# Mutating a minibinder against a MarR family regulator

The target is a bacterial transcriptional regulator of the MarR family.

Target sequence: MNKNVDAALHAVFEANRILRDAGEHLAAAAGQTHSRRMILQAAGEGATVPDIARRLGLQRQSVQRVADELVHEGLARYEDNPQHRRSQLLVVTKAGDAALAVIHRAHAKWVDDIEAAVGPLDWAALRAGLERITRAVRDQDAPVSVTSRRSERDAHGASRK

Starting minibinder sequence: MVTEEDKERFLKIIEKFKKLAPHVNYDLAIEAIKKGGKKEELEELVEAYGIVAELAHEREEEKKKKQ

Co-folded model of the target and the binder:
Amino acid sequence: MNKNVDAALHAVFEANRILRDAGEHLAAAAGQTHSRRMILQAAGEGATVPDIARRLGLQRQSVQRVADELVHEGLARYEDNPQHRRSQLLVVTKAGDAALAVIHRAHAKWVDDIEAAVGPLDWAALRAGLERITRAVRDQDAPVSVTSRRSERDAHGASRK
Amino acid sequence: MVTEEDKERFLKIIEKFKKLAPHVNYDLAIEAIKKGGKKEELEELVEAYGIVAELAHEREEEKKKKQ
């Protein structure tokens, strides 16, 4: 096992946790959570709940619950989907846009503060490296044409633990 | 571009928002107003904070009713 690869992957998980916590503070500037911000931003001028869930990597039921809350509070609304009469688009309202604008300003300052604190770093190379890792992991999850079940048959035949 | 009179007017509006919804963070709005810039952009910013302040106030009023 290459310990530098292993350590880098662990650093990505830690960074994700820390950056998600920072996202909660940015959303709080407008009285929102990080999830509500992400869903508002993904909805934009209109998107279905399933599409938002897929883009954000969230469960559909969780996105639906948050979308319903946003609609109840007037930050979003449902519109008929002109391409599919039985599906609805979640659309951000003027109030939702105001919340996003406040959060966006806080985000922009936070990004600038990070850049200043970190000092010289090739941010483009960092992004490219992370995208290569993501792509490689997605390719490993690609379905295979044929699957052997030999080990499953052996395990199920055993009666003693 | 915004005048000093415009900045003073916008800051007074932010003070009204602070009274309405004191737990919202207005520091970035105040910083932007003091820095100056295009009047229309600052008007949009102040309007956005007004909407946010009203939403925050309504949430606080709903909490009082549940207690």

All structures and binding changes described here are computational predictions, and none has been checked by measurement.

## Step 1: E62→R

With E62→R, the predicted association of the binder with the target seems to improve. The starting design has no reliable placement on the target, whereas the mutant settles with R62, in helix 3, just brushing target H72 and E73. A positive side chain plausibly suits the neighborhood of acidic E73 better than a negative one, although no salt bridge appears. The mutant becomes the parent sequence.

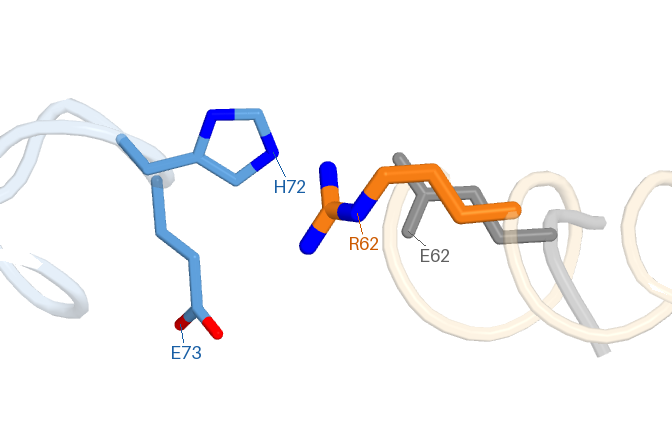
E62→R beside target H72 and E73, with the old side chain in gray, the new one in orange and target residues in blue. Dashes in these pictures mark polar contacts in a single prediction; the description keeps to bonds found in a majority of the models.

## Step 2: E31→N

The short version for E31→N: binding is predicted to be worse. Binder E31, in helix 2, grazes target K109, and with asparagine there the complex can no longer be modeled reliably. Losing a negative charge near the lysine may remove an attraction that helps orient the binder. E31 stays.

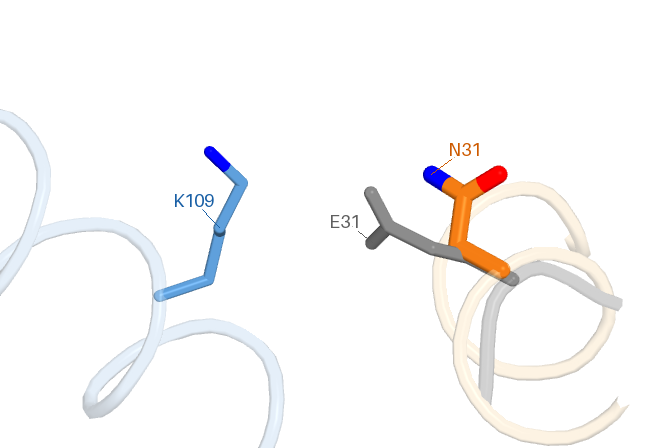
E31→N, shown with target K109.

## Step 3: V24→L

Compared with the parent sequence, V24→L is predicted to enhance affinity greatly. Valine in this binder loop only skims target A29, while the longer leucine makes light contact along A28, A29, A30 and G31. These small residues at the end of a target helix probably leave room for a nonpolar side chain with more reach. The gain comes even though binder L55 loses its packing against target A95. L24 is carried forward.

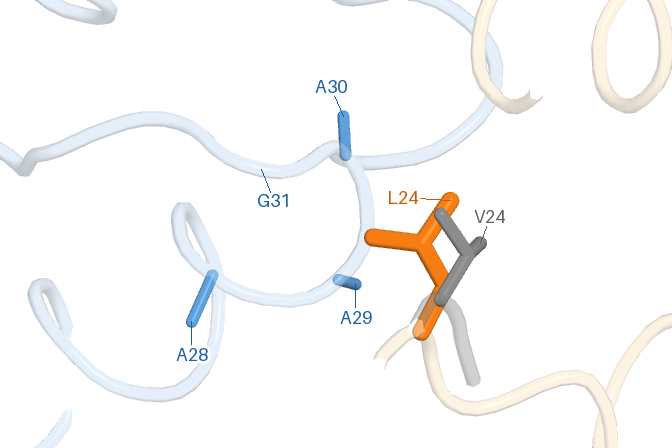
V24→L beside target A28, A29, A30 and G31.

## Step 4: E58→K

Provided E58→K is present, the binder's hold on the target is expected to tighten. Neither residue at this helix 3 position keeps a contact with the target. Elsewhere, binder L24 now rests firmly on target A30, and binder L55 returns to target A95. The effect looks indirect, perhaps through a change in charge balance that shifts how the binder sits. K58 joins the parent sequence.

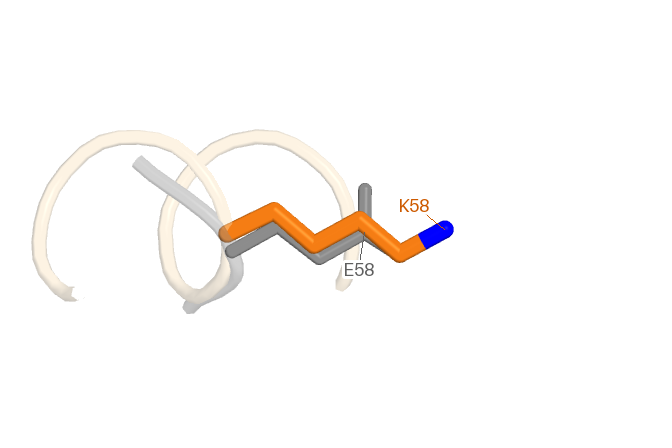
E58→K, with no target residue near enough to draw.

## Step 5: L28→Y

In the modeled complex, L28→Y is a strongly affinity-reducing change. Binder L28, in helix 2, lies against target R105, A106 and K109, and tyrosine keeps A106 and K109 but loses R105. Binder E31 gains packing and a salt bridge with K109, which does not make up the difference. The long stems of arginine and lysine offer a nonpolar surface, and leucine seems to fit it better than a bulky aromatic ring. L28 is retained.

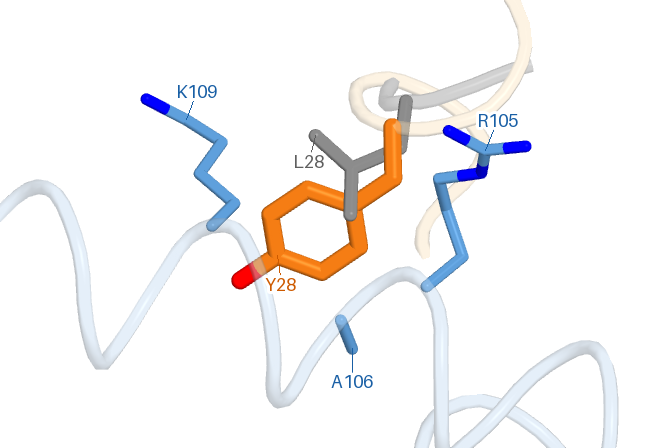
L28→Y with target R105, A106 and K109.

## Step 6: L45→A + Y49→F + I51→K + R59→K

Modeling suggests that, upon L45→A + Y49→F + I51→K + R59→K, the binder loses much of its affinity. All four positions are in helix 3 and touch the target in the parent sequence. L45 meets target R105, Y49 meets V102, and I51 lies across K94, A95 and A98. Binder R59 forms a salt bridge with target E73 while sitting near the positive charge of target R36.

The mutant has no dependable bound arrangement. Shortening L45 and placing a lysine next to target K94 are both plausible causes, but the step cannot separate the four mutations. None is kept.

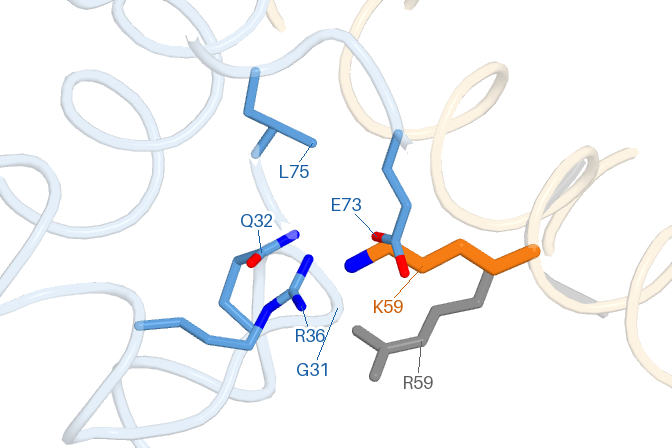
R59→K, with the variant laid onto the parent's pose, among target G31, Q32, R36, E73 and L75.

## Step 7: D27→E

With D27→E, the computed association seems to hold about level. This helix 2 position has no lasting contact with the target as either aspartate or glutamate, and the mutation lengthens the side chain without changing its charge. The parent sequence keeps D27.

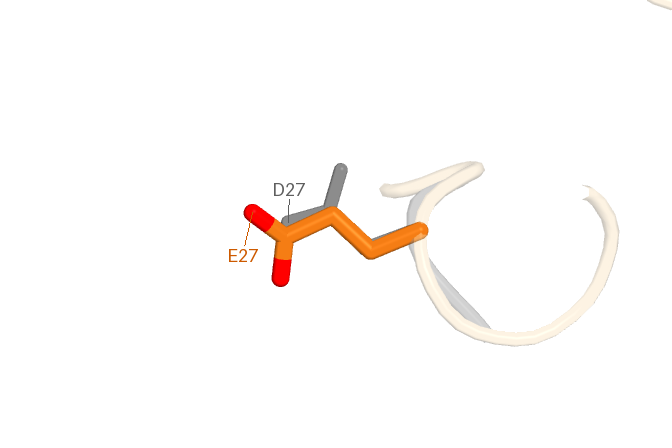
D27→E, with no target residue within drawing range.

## Step 8: I13→K + E40→K + L55→V + H57→Y

For I13→K + E40→K + L55→V + H57→Y, the prediction in brief is better binding. Binder position 13 in helix 1 and positions 40 and 57 in helix 3 make no persistent target contact before or after. At position 55, also in helix 3, valine keeps the packing against target L75 and gives up A95. Binder R59 gains a hydrogen bond to the backbone of target G31.

The smaller valine may let the helix settle differently, but this step alone cannot credit any one mutation. All four enter the parent sequence.

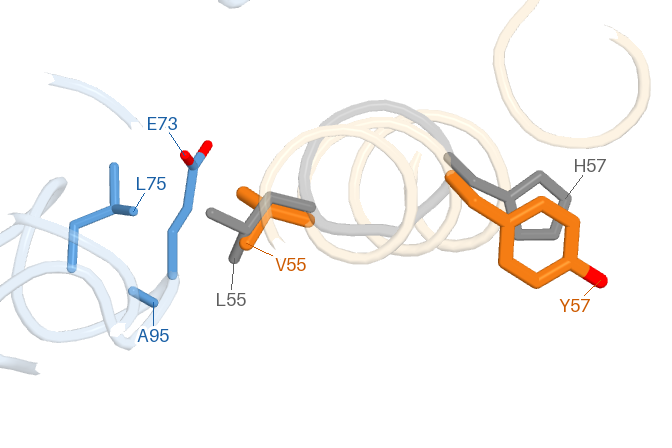
L55→V + H57→Y with target E73, L75 and A95.

## Step 9: Y49→S

Relative to the parent sequence, Y49→S is predicted to reduce affinity sharply. The tyrosine in helix 3 leans on target V102, whereas serine holds no target contact. Binder N25 also comes away from target A29. Removing the ring probably uncovers a nonpolar patch and unsettles the nearby loop. Y49 stays.

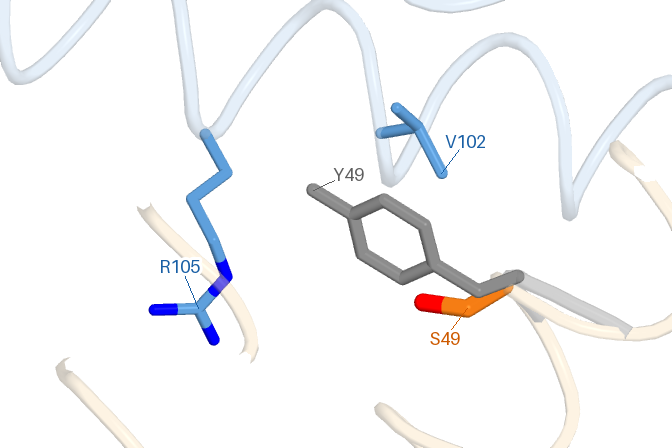
Y49→S near target V102 and R105.

## Step 10: N25→L

Once N25→L is present, the binder's hold is expected to loosen greatly. N25 sits in the loop before helix 2 and packs against target A29, and the leucine variant cannot be placed on the target with confidence. Leucine could in principle pack against alanine too, so asparagine may matter for its compact shape or its ability to support a turn in the backbone. The mutation is dropped.

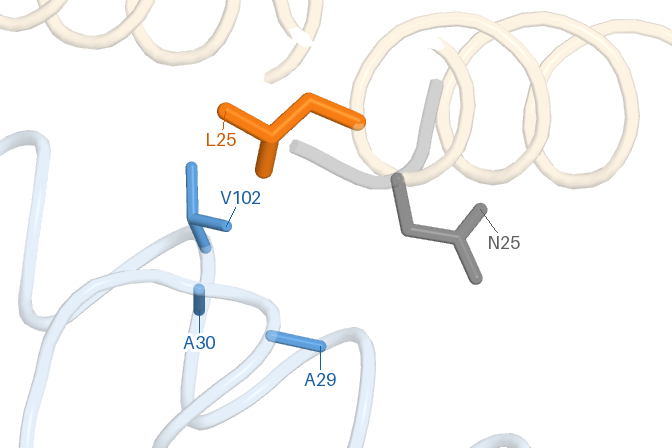
N25→L with target A29, A30 and V102.

## Step 11: V2→A

For the modeled complex, V2→A is roughly an affinity-neutral change. The position lies in the binder's N-terminal loop, where neither side chain engages the target, so trimming it removes no interface packing. The parent sequence is unchanged.

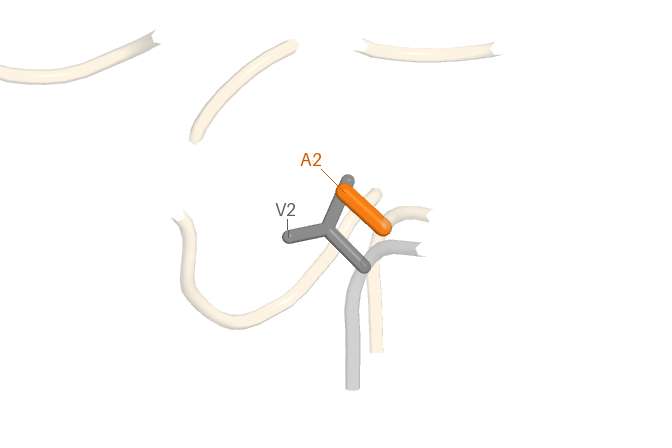
V2→A, too far from the target for any of its residues to be drawn.

## Step 12: K38→S

Modeling suggests that the binder retains about the same affinity upon K38→S. Neither lysine nor serine in this binder loop stays in touch with the target, and the positive charge appears dispensable for predicted binding. The mutation is not carried forward.

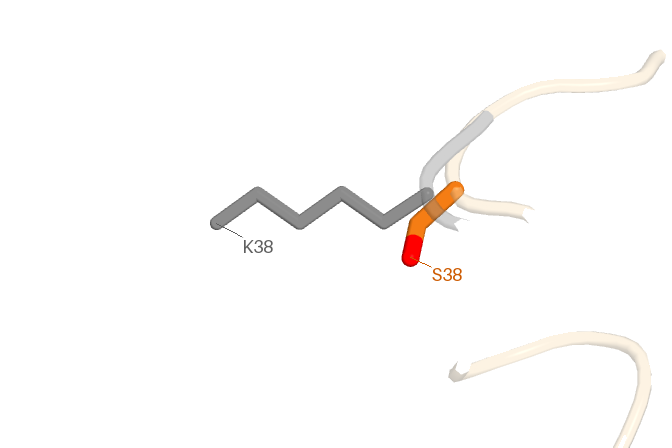
K38→S, with no target residue close enough to show.

## Step 13: K34→E

With K34→E, the predicted association seems to remain much as it is. This helix 2 position forms no stable target contact with either charge, which may explain why even a full reversal is tolerated. K34 remains in the parent sequence.

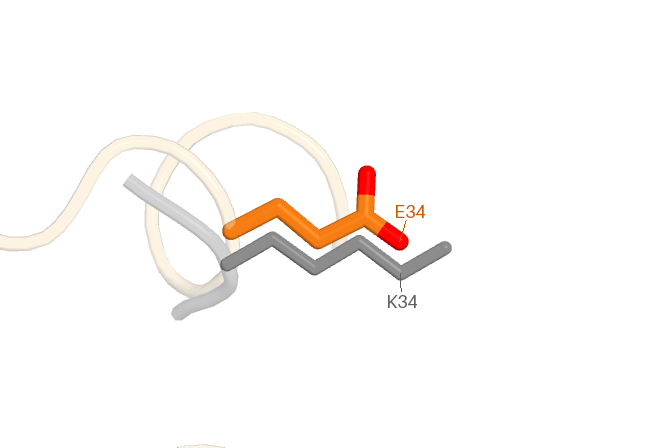
K34→E, with the target beyond drawing range.

## Step 14: V2→A + H23→V + D27→E + E61→Q

The short version for V2→A + H23→V + D27→E + E61→Q: likely no change in computed binding. Binder positions 2 and 23 are in loops, 27 is in helix 2 and 61 is in helix 3, and none holds on to the target before or after. V2→A and D27→E are each about neutral alone. The other two may be as well, though opposing effects could cancel. None is adopted.

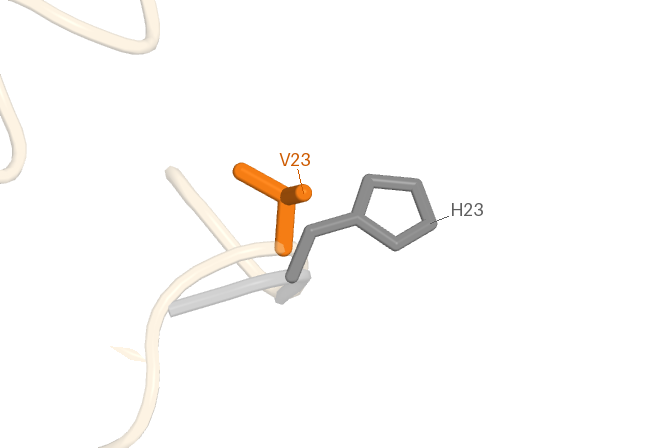
H23→V, with no target residue near enough to appear.

## Step 15: Y49→I

Y49→I, compared with the parent sequence, is predicted to reduce affinity by a large margin. Isoleucine only grazes target V102, and binder L28 loses its packing against target R105. A salt bridge forms between binder E31 and target K109 without rescuing the design, as in step 5. Since serine and isoleucine both fare poorly, position 49 seems to need the reach or flat face of a ring, beyond simple nonpolar character. Y49 is kept.

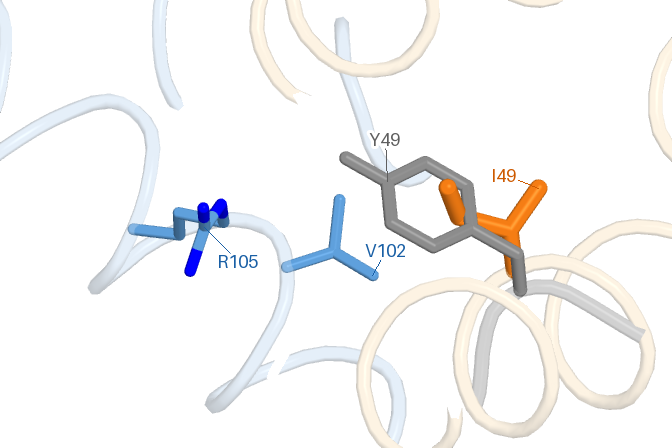
Y49→I beside target V102 and R105.

## Step 16: A29→G

With A29→G in place, the binder's grip is expected to stay about the same. The binder's own A29, in helix 2, has no sustained target contact, and neither does glycine. Glycine often destabilizes a helix, but no clear cost shows in this prediction. The parent sequence keeps alanine.

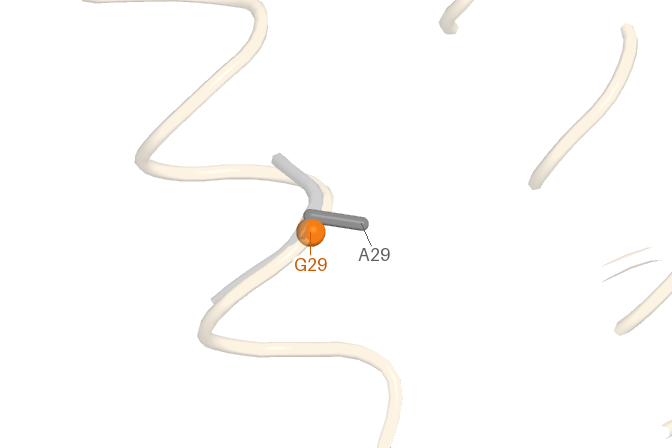
Binder A29→G, with no target residue close enough to draw.

## Step 17: V55→L

For the binder in complex with the target, V55→L is computed to be an affinity-reducing change. Leucine in helix 3 keeps target L75 and regains A95, but binder N25 loses its packing against target A29. The larger side chain may shift the binder at the expense of its loop contact. This reversal isolates one mutation from step 8 and suggests that valine contributes to that gain. V55 stays.

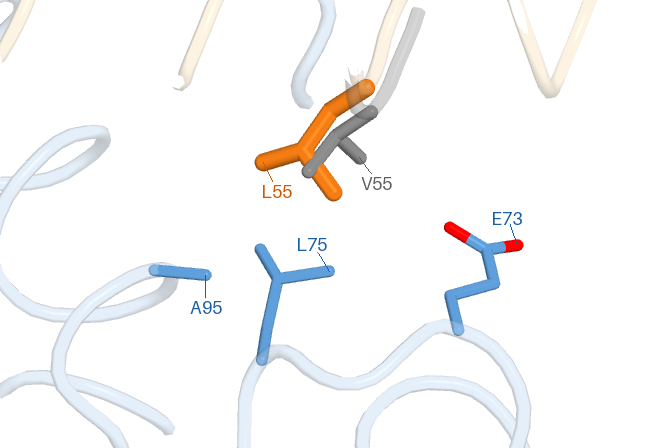
V55→L with target E73, L75 and A95.

## The final design

The best design is the parent sequence from step 8, carrying I13→K + V24→L + E40→K + L55→V + H57→Y + E58→K + E62→R. It is predicted to bind far better than the start, and its interface is modeled with confidence.

Final sequence: MVTEEDKERFLKKIEKFKKLAPHLNYDLAIEAIKKGGKKKELEELVEAYGIVAEVAYKREERKKKKQ

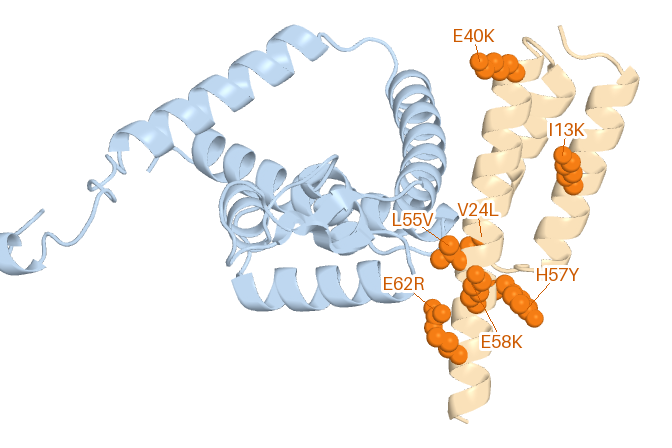
The whole final complex, with the target in pale blue, the binder in pale orange and side chains that differ from the start as orange spheres.

## What this target wants from a binder

The predictions favor closely fitted nonpolar packing over the target's alanine-rich helices. Binder helix 3 supplies most of it: L45 on target R105, A48 on A98, Y49 on V102, I51 on K94, A95 and A98, V52 on A30, A98 and A99, and V55 on L75. Among the residues tried, aromatic tyrosine is favored at 49 and compact valine at 55. Binder A48 and V52 are never varied, and L45 and I51 change only in a group, so their preferences are less certain.

Outside that helix, the models favor leucine at binder position 24 against target A30, asparagine at 25 against A29, and leucine at 28 across R105, A106 and K109.

Complementary charges border this packing. Binder E47 pairs with target K94, and binder R59 pairs with target E73 and hydrogen-bonds to the G31 backbone despite the nearby R36. The early steps also favor arginine over glutamate at binder position 62, lysine over glutamate at 58 and glutamate over asparagine at 31, although none makes a firm contact in the final complex.

The predictions argue against tyrosine at binder position 28, leucine at 25 or 55, serine or isoleucine at 49, and the combined helix 3 mutations of step 6. Single mutations at noncontacting positions 2, 27, 29, 34 and 38 make little difference. In both steps where binder L28 slips off target R105, predicted binding falls steeply despite a new salt bridge, so the models favor preserving that packing.